# Designing a minibinder against a Pseudomonas DUF3168 protein

The target is a DUF3168 domain-containing protein from Pseudomonas.

Target sequence: MSDPGLALQKALLHRLTEPGVISCKVFDCVPEKTRLPYVVMDTEISSNATPISGKKRENRLFYLSVWSNYKGQAEVKRINAEIAAALDRIALSLPADQGRAVSVRVLRTETNREPDGKTYMGSVVLSILTQH

Starting binder sequence: GFNFNMALLRAPKKGYTIAVAPIDEEEGFYILMLFEDGKKIKEKEFKNIKSKDDLIKIGKDFLKENTDYKDDDELELDIDELDN

In silico complex, binder last:
């Protein structure tokens, strides 16, 4: 049984890039000279959540970053909210041979002003429970 | 006071979500964004949200103004409250 991590990443990216869902570009790898704002899909972390007598389950944390040079926190907060609305409790489909996304939850969002005083970073943390 | 980082009000049987976030803490402005199946269909600014109950009422009014939402539909609130 293959690990569903890549399938999850592809499904999340597909969802976030659907027309009208997020108001800016969403990347796995940011191209050179990309203008702000944009969203970046960051590193996944997984851990075992398998019940004693059941199929294998893993709880996976996905981190997304929002980058903006709008003066103030309003833009990153708006985009954080768009991501949360798009993904929280979504029914996320995976190819049948690559496991199942049992649940998708937004755990938290944050905003921070970067040390340069001009860039703001938003953060969205997802918890995704998989069964395979 | 009543402070939060973000709130999601959901009418899950209808597929509606309202996301609420403060956008100007000094002036007390919030953005309310209404989503249908993850796509934004309406937004407005709102001033002074005083409590969780006030937030729920404001969200219900926003839904009723813009959708087929009815008062007997159940809403789920997720709120990321801030200390103090």
């Amino acid at each position: 049984m293959s690990d569903p991590g890549l399938a999850l990443q592809k499904a999340l990216l597909h969802r976030l890039t659907e027309p009208g869902v997020i108001s800016c570009k969403v990347f796995d790898c940011v191209p050179e000279k990309t203008r702000l704002p944009y969203v970046v899909m960051d590193t996944e972390i997984s851990s075992n959540a398998t019940p004693i007598s059941g199929k294998k389950r893993e709880n996976r944390l996905f981190y997304l970053s929002v980058w903006s040079n709008y003066k103030g926190q309003a833009e990153v907060k708006r985009i954080n909210a768009e991501i949360a609305a798009a993904l929280d409790r979504i029914a996320l489909s995976l190819p049948a041979d690559q496991g199942r996304a049992v649940s998708v939850r937004v755990l938290r969002t944050e905003t921070n002003r970067e040390p340069d005083g001009k860039t703001y970073m938003g953060s969205v943390v997802l918890s995704i429970l998989t069964q395979h | 006071g009543f402070n939060f980082n973000m709130a999601l009000l959901r009418a899950p049987k209808k597929g509606y979500t309202i996301a609420v976030a403060p956008i100007d803490e000094e002036e007390g402005f919030y953005i309310l964004m209404l989503f249908e199946d993850g796509k934004k269909i309406k937004e407005k600014e709102f001033k002074n949200i005083k409590s969780k109950d006030d937030l729920i009422k404001i969200g219900k009014d926003f839904l009723k103004e813009n959708t087929d939402y009815k008062d007997d539909d159940e809403l789920e609130l997720d709120i990321d409250e801030l200390d103090n």

None of these binders has been made or tested, so every structure and binding effect is a prediction.

## 1. R10K

The R10K mutant is likely to bind about as well as the starting design, which remains the current lead. Binder Arg10, on strand 1, forms a salt bridge with target Asp88 while lying against the like-charged target Arg89. Lysine keeps the bridge and adds a hydrogen bond to the Asp88 backbone, so either positive side chain seems to serve.

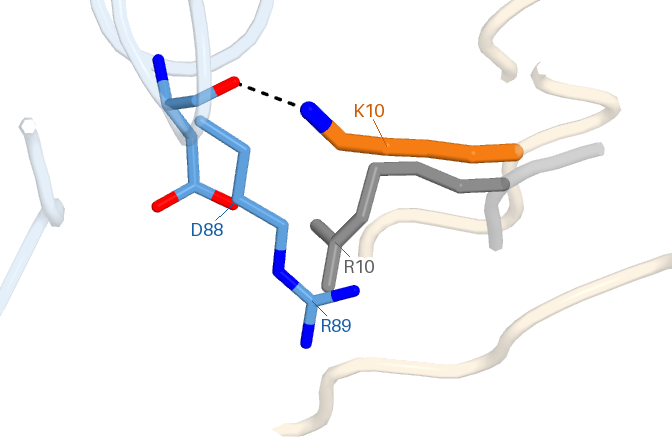
R10K beside target Asp88 and Arg89, with the old side chain gray, the new one orange and target residues blue. Each close-up shows one of several predicted models, with close polar atoms joined by dashes; the text counts only contacts that most of the models share.

## 2. P22D and K39L

Our calculations indicate that P22D with K39L strongly disfavors complex formation. On binder strand 2, Pro22 only grazes target Lys77, whereas Asp22 hydrogen-bonds to it through the backbone. On strand 4, Leu39 rests against target Gly20, where Lys39 met Val21. Binder Asn5 also rearranges its hydrogen bonding with target Thr109. Neither change can be blamed separately.

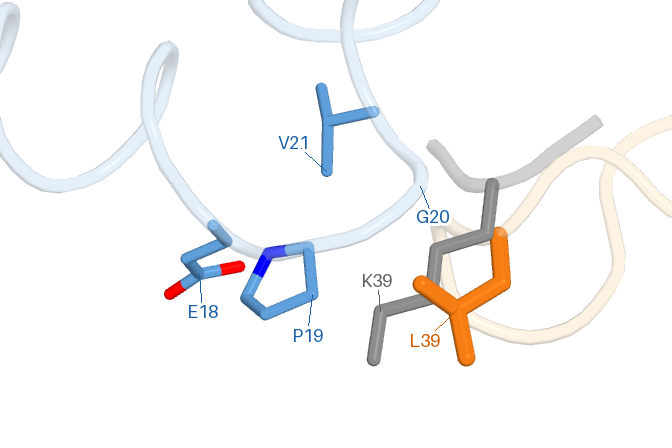
K39L with target Glu18, Pro19, Gly20 and Val21.

## 3. F35L and D78E

For F35L with D78E, the predicted verdict is a large loss. Phe35, on binder strand 3, covers Glu82 and Ala85 of a target helix, while leucine reaches only Ala85. On strand 5, Glu78 gains a salt bridge with target Arg89 but, like the aspartate it replaces, sits near the negative target Asp88. A new salt bridge does not guarantee a better design.

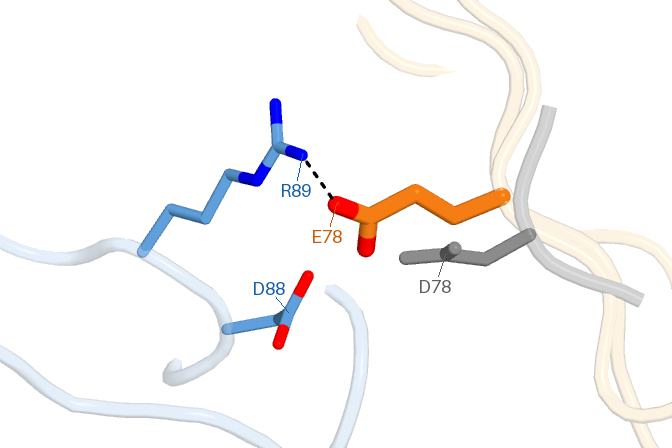
D78E with target Asp88 and Arg89.

## 4. F35L

Our model suggests that F35L alone hinders recognition of the target, though less severely than the pair. Leucine again keeps target Ala85 and loses Glu82, and binder Ile31 and Lys39 lose their packing against the target too. The broad aromatic ring probably covers this helical surface in a way that a smaller, branched side chain cannot.

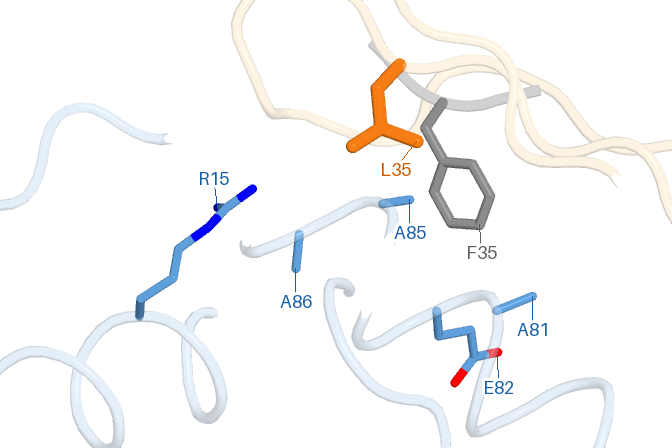
F35L with target Arg15, Ala81, Glu82, Ala85 and Ala86.

## 5. M6N and E43N

When M6N and E43N are applied, binding is expected to weaken sharply. Met6, on binder strand 1, nestles against target Ala81, Ala84 and Thr109, which the short, polar asparagine hardly reaches. On strand 4, Asn43 gives up the salt bridge between Glu43 and target Arg78. Hydrophobic packing and a charge pair disappear together, and either could matter.

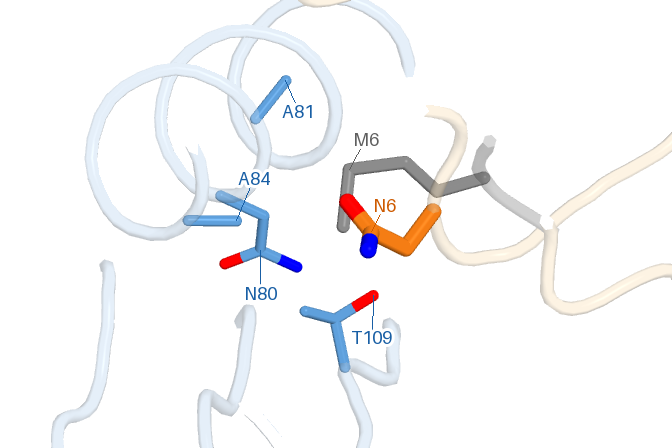
M6N with target Asn80, Ala81, Ala84 and Thr109.

## 6. L8I and G38E

The takeaway for L8I with G38E is that predicted binding deteriorates greatly. Leu8, on binder strand 1, lies against target Ala84 and Asp88, but isoleucine, which branches nearer the backbone, only brushes them. In a binder loop, Glu38 makes a backbone hydrogen bond to target Arg15 that Gly38 lacked, while neighboring Asp37 loses its own. Poorer packing or the loss of a flexible glycine could be responsible.

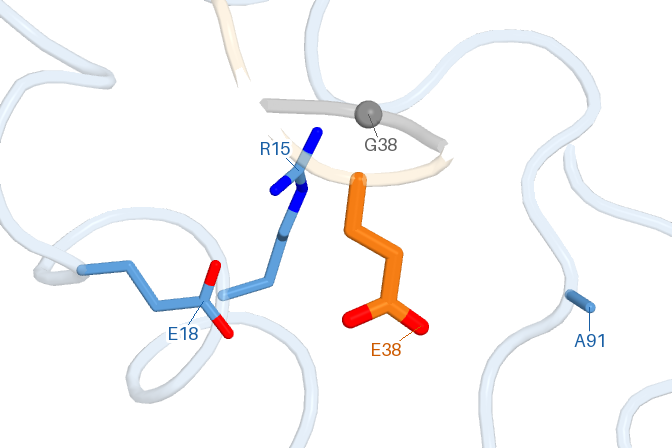
G38E with target Arg15, Glu18 and Ala91, the old binder laid onto the new pose.

## 7. R10W and M33D

The mutant carrying R10W and M33D is likely to bind far less avidly than the current lead. The model cannot place it reliably, so its contacts are unknown. Tryptophan removes the charge that paired with target Asp88, and aspartate replaces a strand 3 methionine that leaned on target Arg78. Opposite charge might seem to suit that arginine, but aspartate offers little nonpolar surface for its long stem.

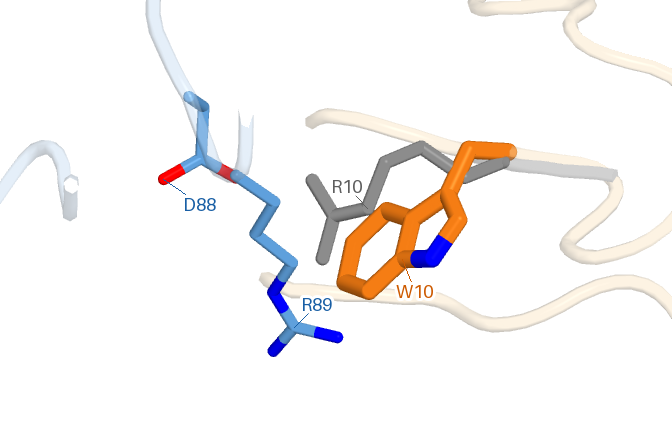
R10W with target Asp88 and Arg89, the mutant laid onto the earlier design's pose.

## 8. I31L and D80Q

Our calculations indicate that I31L with D80Q favors complex formation, and this mutant becomes the current lead. Leu31, on binder strand 3, rests on target Arg78 as isoleucine did. On strand 5, Asp80 scarcely meets target Thr109, whereas the longer glutamine hydrogen-bonds to its backbone and lies against Arg108. Binder Ala21 also gains contact with target Lys77. The gain belongs to the pair, since neither change is tested alone.

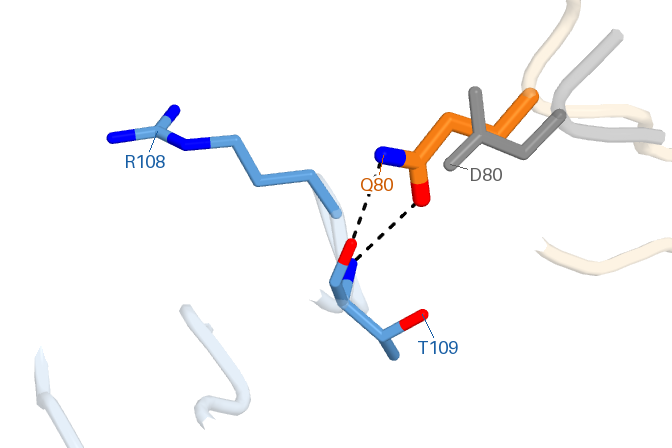
D80Q with target Arg108 and Thr109.

## 9. L8Q and P22W

For L8Q with P22W, the computed verdict is a heavy loss. Gln8 trades leucine's nonpolar contact for a hydrogen bond to the backbone of target Ala84. Trp22 keeps a backbone hydrogen bond to target Lys77, with no new packing to show for its bulk. Binder Met6 also slips off target Ala81 and Thr109. Disturbed strand 1 packing is a plausible cause, though the two changes are not separated.

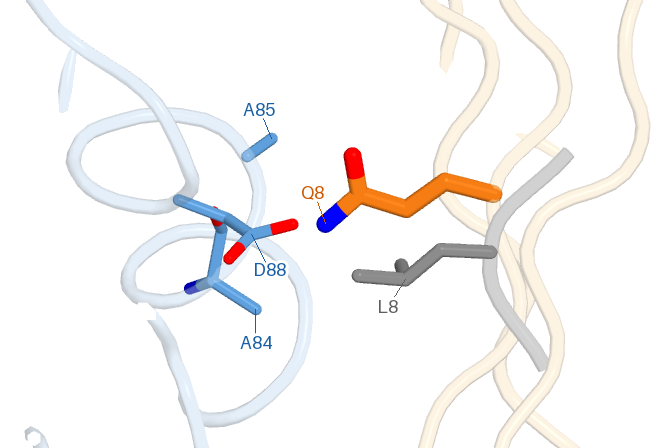
L8Q with target Ala84, Ala85 and Asp88.

## 10. N48D and K50Y

Our model suggests that N48D with K50Y enhances recognition, and both changes enter the current lead. These positions lie in a binder loop and make no lasting contact with the target before or after. Binder Glu43 gains packing against target Arg78, but the contacts do not explain how the distant changes help.

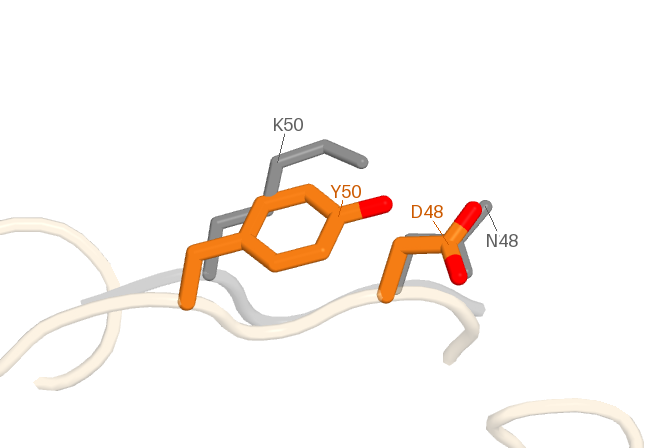
N48D and K50Y, with no target residue close enough to be drawn.

## 11. Q80E

When Q80E is applied, predicted binding persists essentially unchanged, and the current lead keeps glutamine. In that lead, Gln80 hydrogen-bonds to the backbone of target Val106 and Thr109 and rests on Arg108. Glutamate lacks the amide donor and only skims target Leu107 and Arg108. The glutamine's contacts therefore seem dispensable, which cautions against crediting them for the earlier gain.

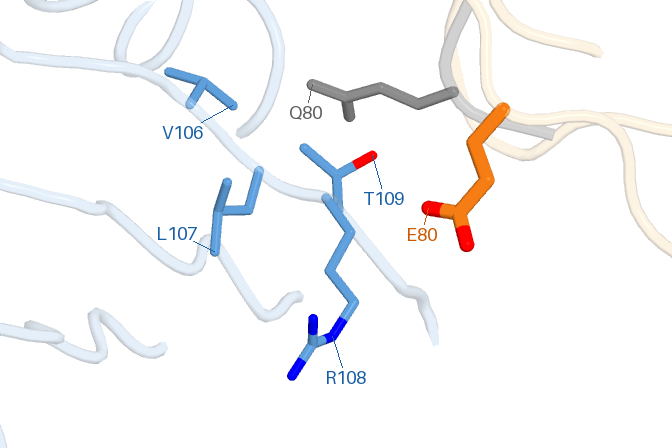
Q80E with target Val106, Leu107, Arg108 and Thr109.

## 12. N5D

The takeaway for N5D is that predicted binding improves, making this the current lead. Asn5, on binder strand 1, has a hydrogen bond to the backbone of target Thr109. Aspartate forms a salt bridge and a backbone hydrogen bond with target Lys77, hydrogen-bonds to Thr109 and Thr111, and touches Glu110.

The two side chains are nearly the same size, so charge is the likely difference: a carboxylate can pair with the lysine while accepting hydrogen bonds from the threonines. The gain comes even though binder Glu76 loses its salt bridge with target Arg89.

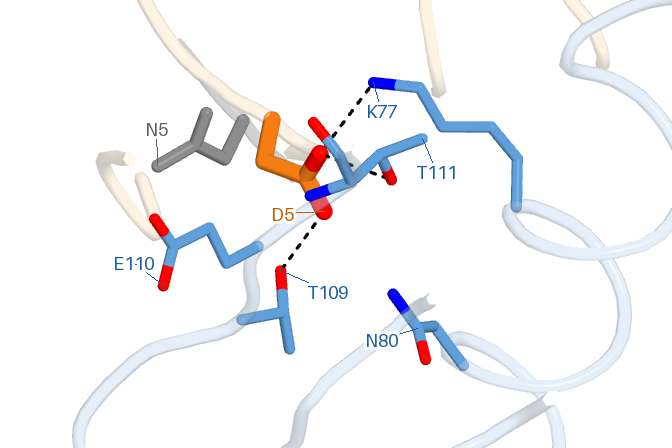
N5D with target Lys77, Asn80, Thr109, Glu110 and Thr111.

## 13. M6Y and R10Y

The mutant with M6Y and R10Y is likely to bind much less avidly than the current lead. Met6 fits against target Asn80, Ala81 and Thr109; tyrosine leaves Asn80 and extends to Ala84 and Val106. Tyr10 replaces the salt bridge to target Asp88 with a hydrogen bond. The binder shifts, and its Asp5 loses contacts with target Lys77 and Glu110, so the ring's wider reach may come at a neighbor's expense.

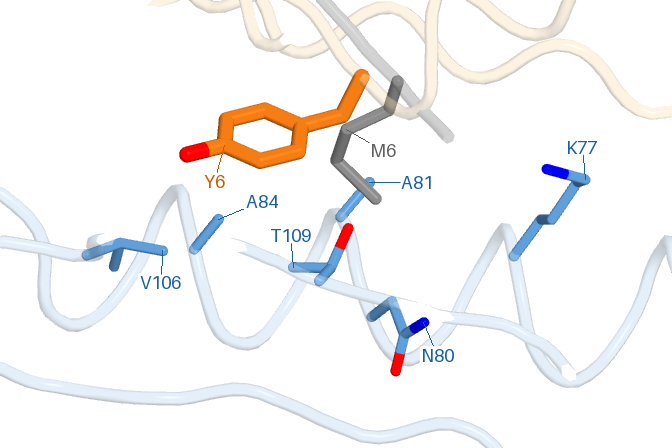
M6Y with target Lys77, Asn80, Ala81, Ala84, Val106 and Thr109.

## 14. A19Q and M33V

Our calculations indicate that A19Q with M33V strongly disfavors complex formation, and they yield no trustworthy pose. In the current lead, Ala19 on strand 2 sits just at target Ala81, and Met33 spans target Arg78 and Ala81. Glutamine may crowd the helix, or valine may be too short to cover it. Both mutants that replace Met33 lose a reliable pose, but each carries a second change.

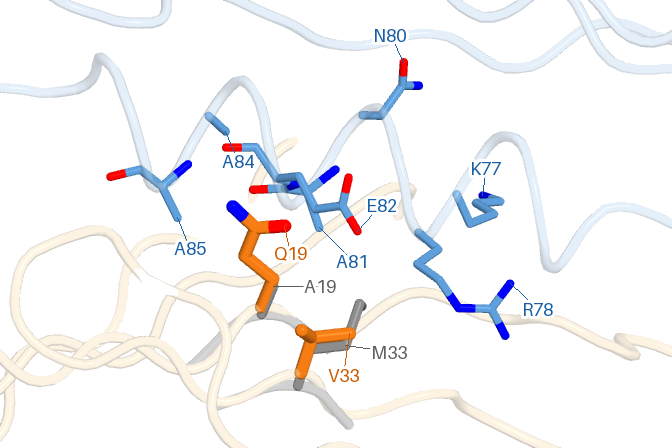
A19Q and M33V with target residues including Arg78 and Ala81, the mutant laid onto the earlier design's pose.

## 15. M6S

For M6S, the predicted verdict is a large loss. Serine makes a hydrogen bond to target Thr109 but gives up methionine's packing against Asn80, Ala81 and Thr109. Binder Asp5 next door also loses its packing against the target. This single change shows that position 6 matters, probably because methionine fills the space between the target's helix and strand.

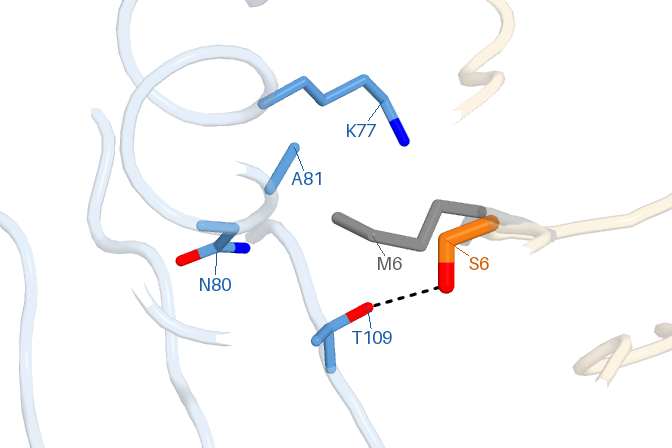
M6S with target Lys77, Asn80, Ala81 and Thr109.

## 16. L31V

Our model suggests that L31V has little effect on recognition, so the current lead keeps leucine. The shorter valine largely withdraws from target Arg78, while binder Glu45 gains a salt bridge to that arginine. Either the new pair compensates or close packing at position 31 contributes little.

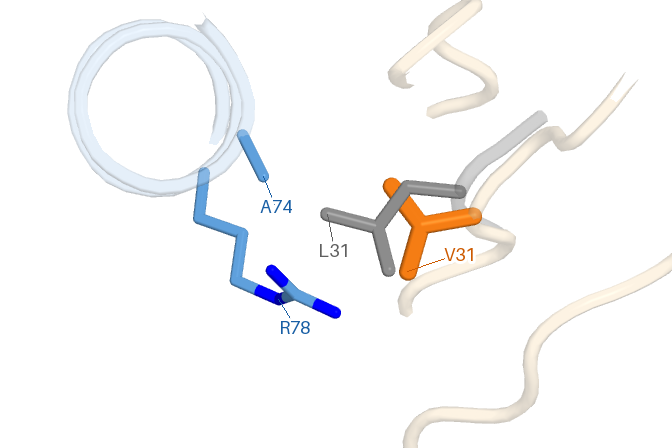
L31V with target Ala74 and Arg78.

## 17. D78E

When D78E is applied alone, predicted binding stays about the same, and the change is not kept. Binder Asp78 now forms a salt bridge with target Arg89, and glutamate preserves it. Either acid appears to suit this loop arginine. The current lead has changed since D78E was paired with F35L, so this result cannot fully explain that pair's loss.

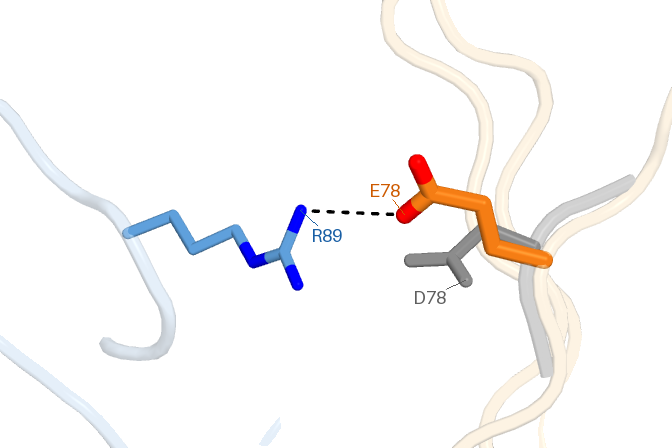
D78E with target Arg89.

## 18. G28Y

The takeaway for G28Y is that predicted binding holds steady, and the current lead stands. Neither glycine nor tyrosine at this strand 3 position keeps any contact with the target. A few packing contacts shift elsewhere, but the added ring seems to have nothing to engage.

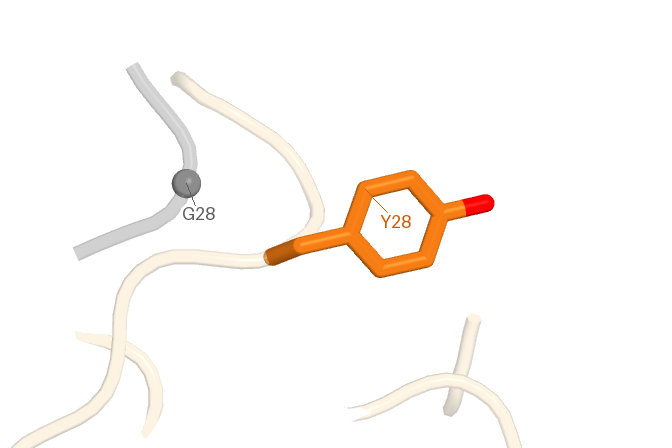
G28Y, with no target residue near enough to be drawn.

## 19. M6Y

The M6Y mutant is likely to bind far less avidly than the current lead. Tyrosine meets target Ala84, Val106 and Thr109, leaving methionine's contacts with Asn80 and Ala81. The binder shifts again, and its Asp5 loses contacts with target Lys77 and Glu110. M6Y thus causes a large loss without R10Y. Taken with serine, this suggests that the site needs a close fit, which a flexible methionine supplies and a rigid ring does not.

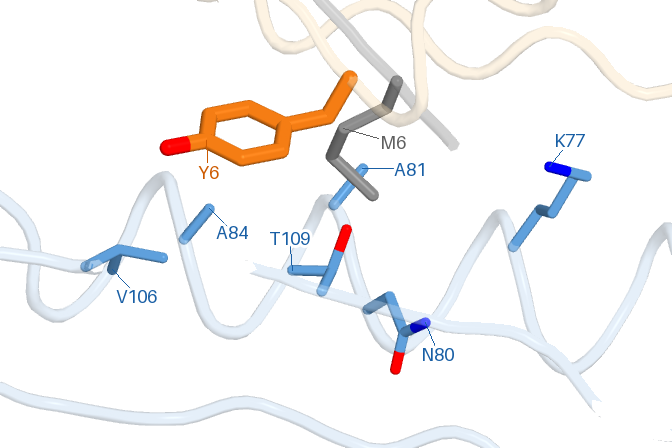
M6Y with target Lys77, Asn80, Ala81, Ala84, Val106 and Thr109.

## The final design

The best design overall is the lead from mutant 12, carrying N5D, I31L, N48D, K50Y and D80Q. It is predicted to bind far better than the starting design, with a confidently modelled interface.

Final binder sequence: GFNFDMALLRAPKKGYTIAVAPIDEEEGFYLLMLFEDGKKIKEKEFKDIYSKDDLIKIGKDFLKENTDYKDDDELELDIQELDN

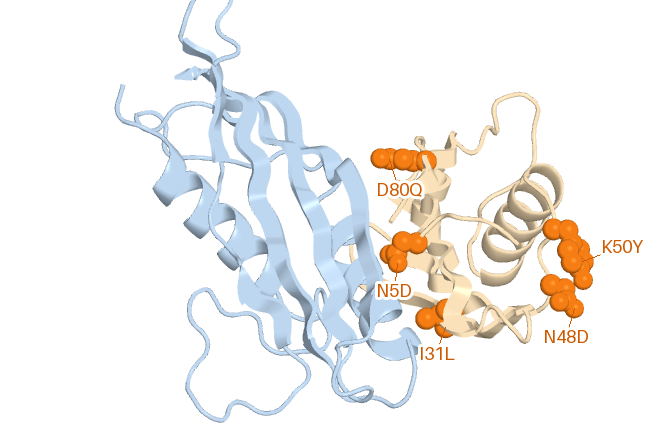
The whole final complex, with the target pale blue, the binder pale orange and side chains that differ from the start as orange spheres.

## What this target wants from a binder

The predictions favor a binder sheet that covers the target helix from Ala74 to Ala85 and reaches the strand around Thr109. Single changes give the firmest guidance. Binder position 5 favors aspartate, facing target Lys77, Thr109 and Thr111. Position 6 favors methionine, between helix and strand, and position 35 favors phenylalanine over target Ala81, Glu82 and Ala85.

Paired changes suggest, less certainly, keeping binder Leu8 against target Ala84, Met33 across target Arg78 and Ala81, a small residue at 19, and Glu43 paired with target Arg78. At the edge, binder position 10 accepts arginine or lysine opposite target Asp88, and position 78 accepts either acid opposite target Arg89. Binder positions 28, 31 and 80 tolerate some variation. Asp48 and Tyr50 are favored together, for reasons the contacts do not reveal.

The predictions argue against serine or tyrosine at binder position 6 and against shrinking Phe35 to leucine. More broadly, they discourage giving up well-fitted nonpolar packing on the helix for an isolated hydrogen bond or salt bridge.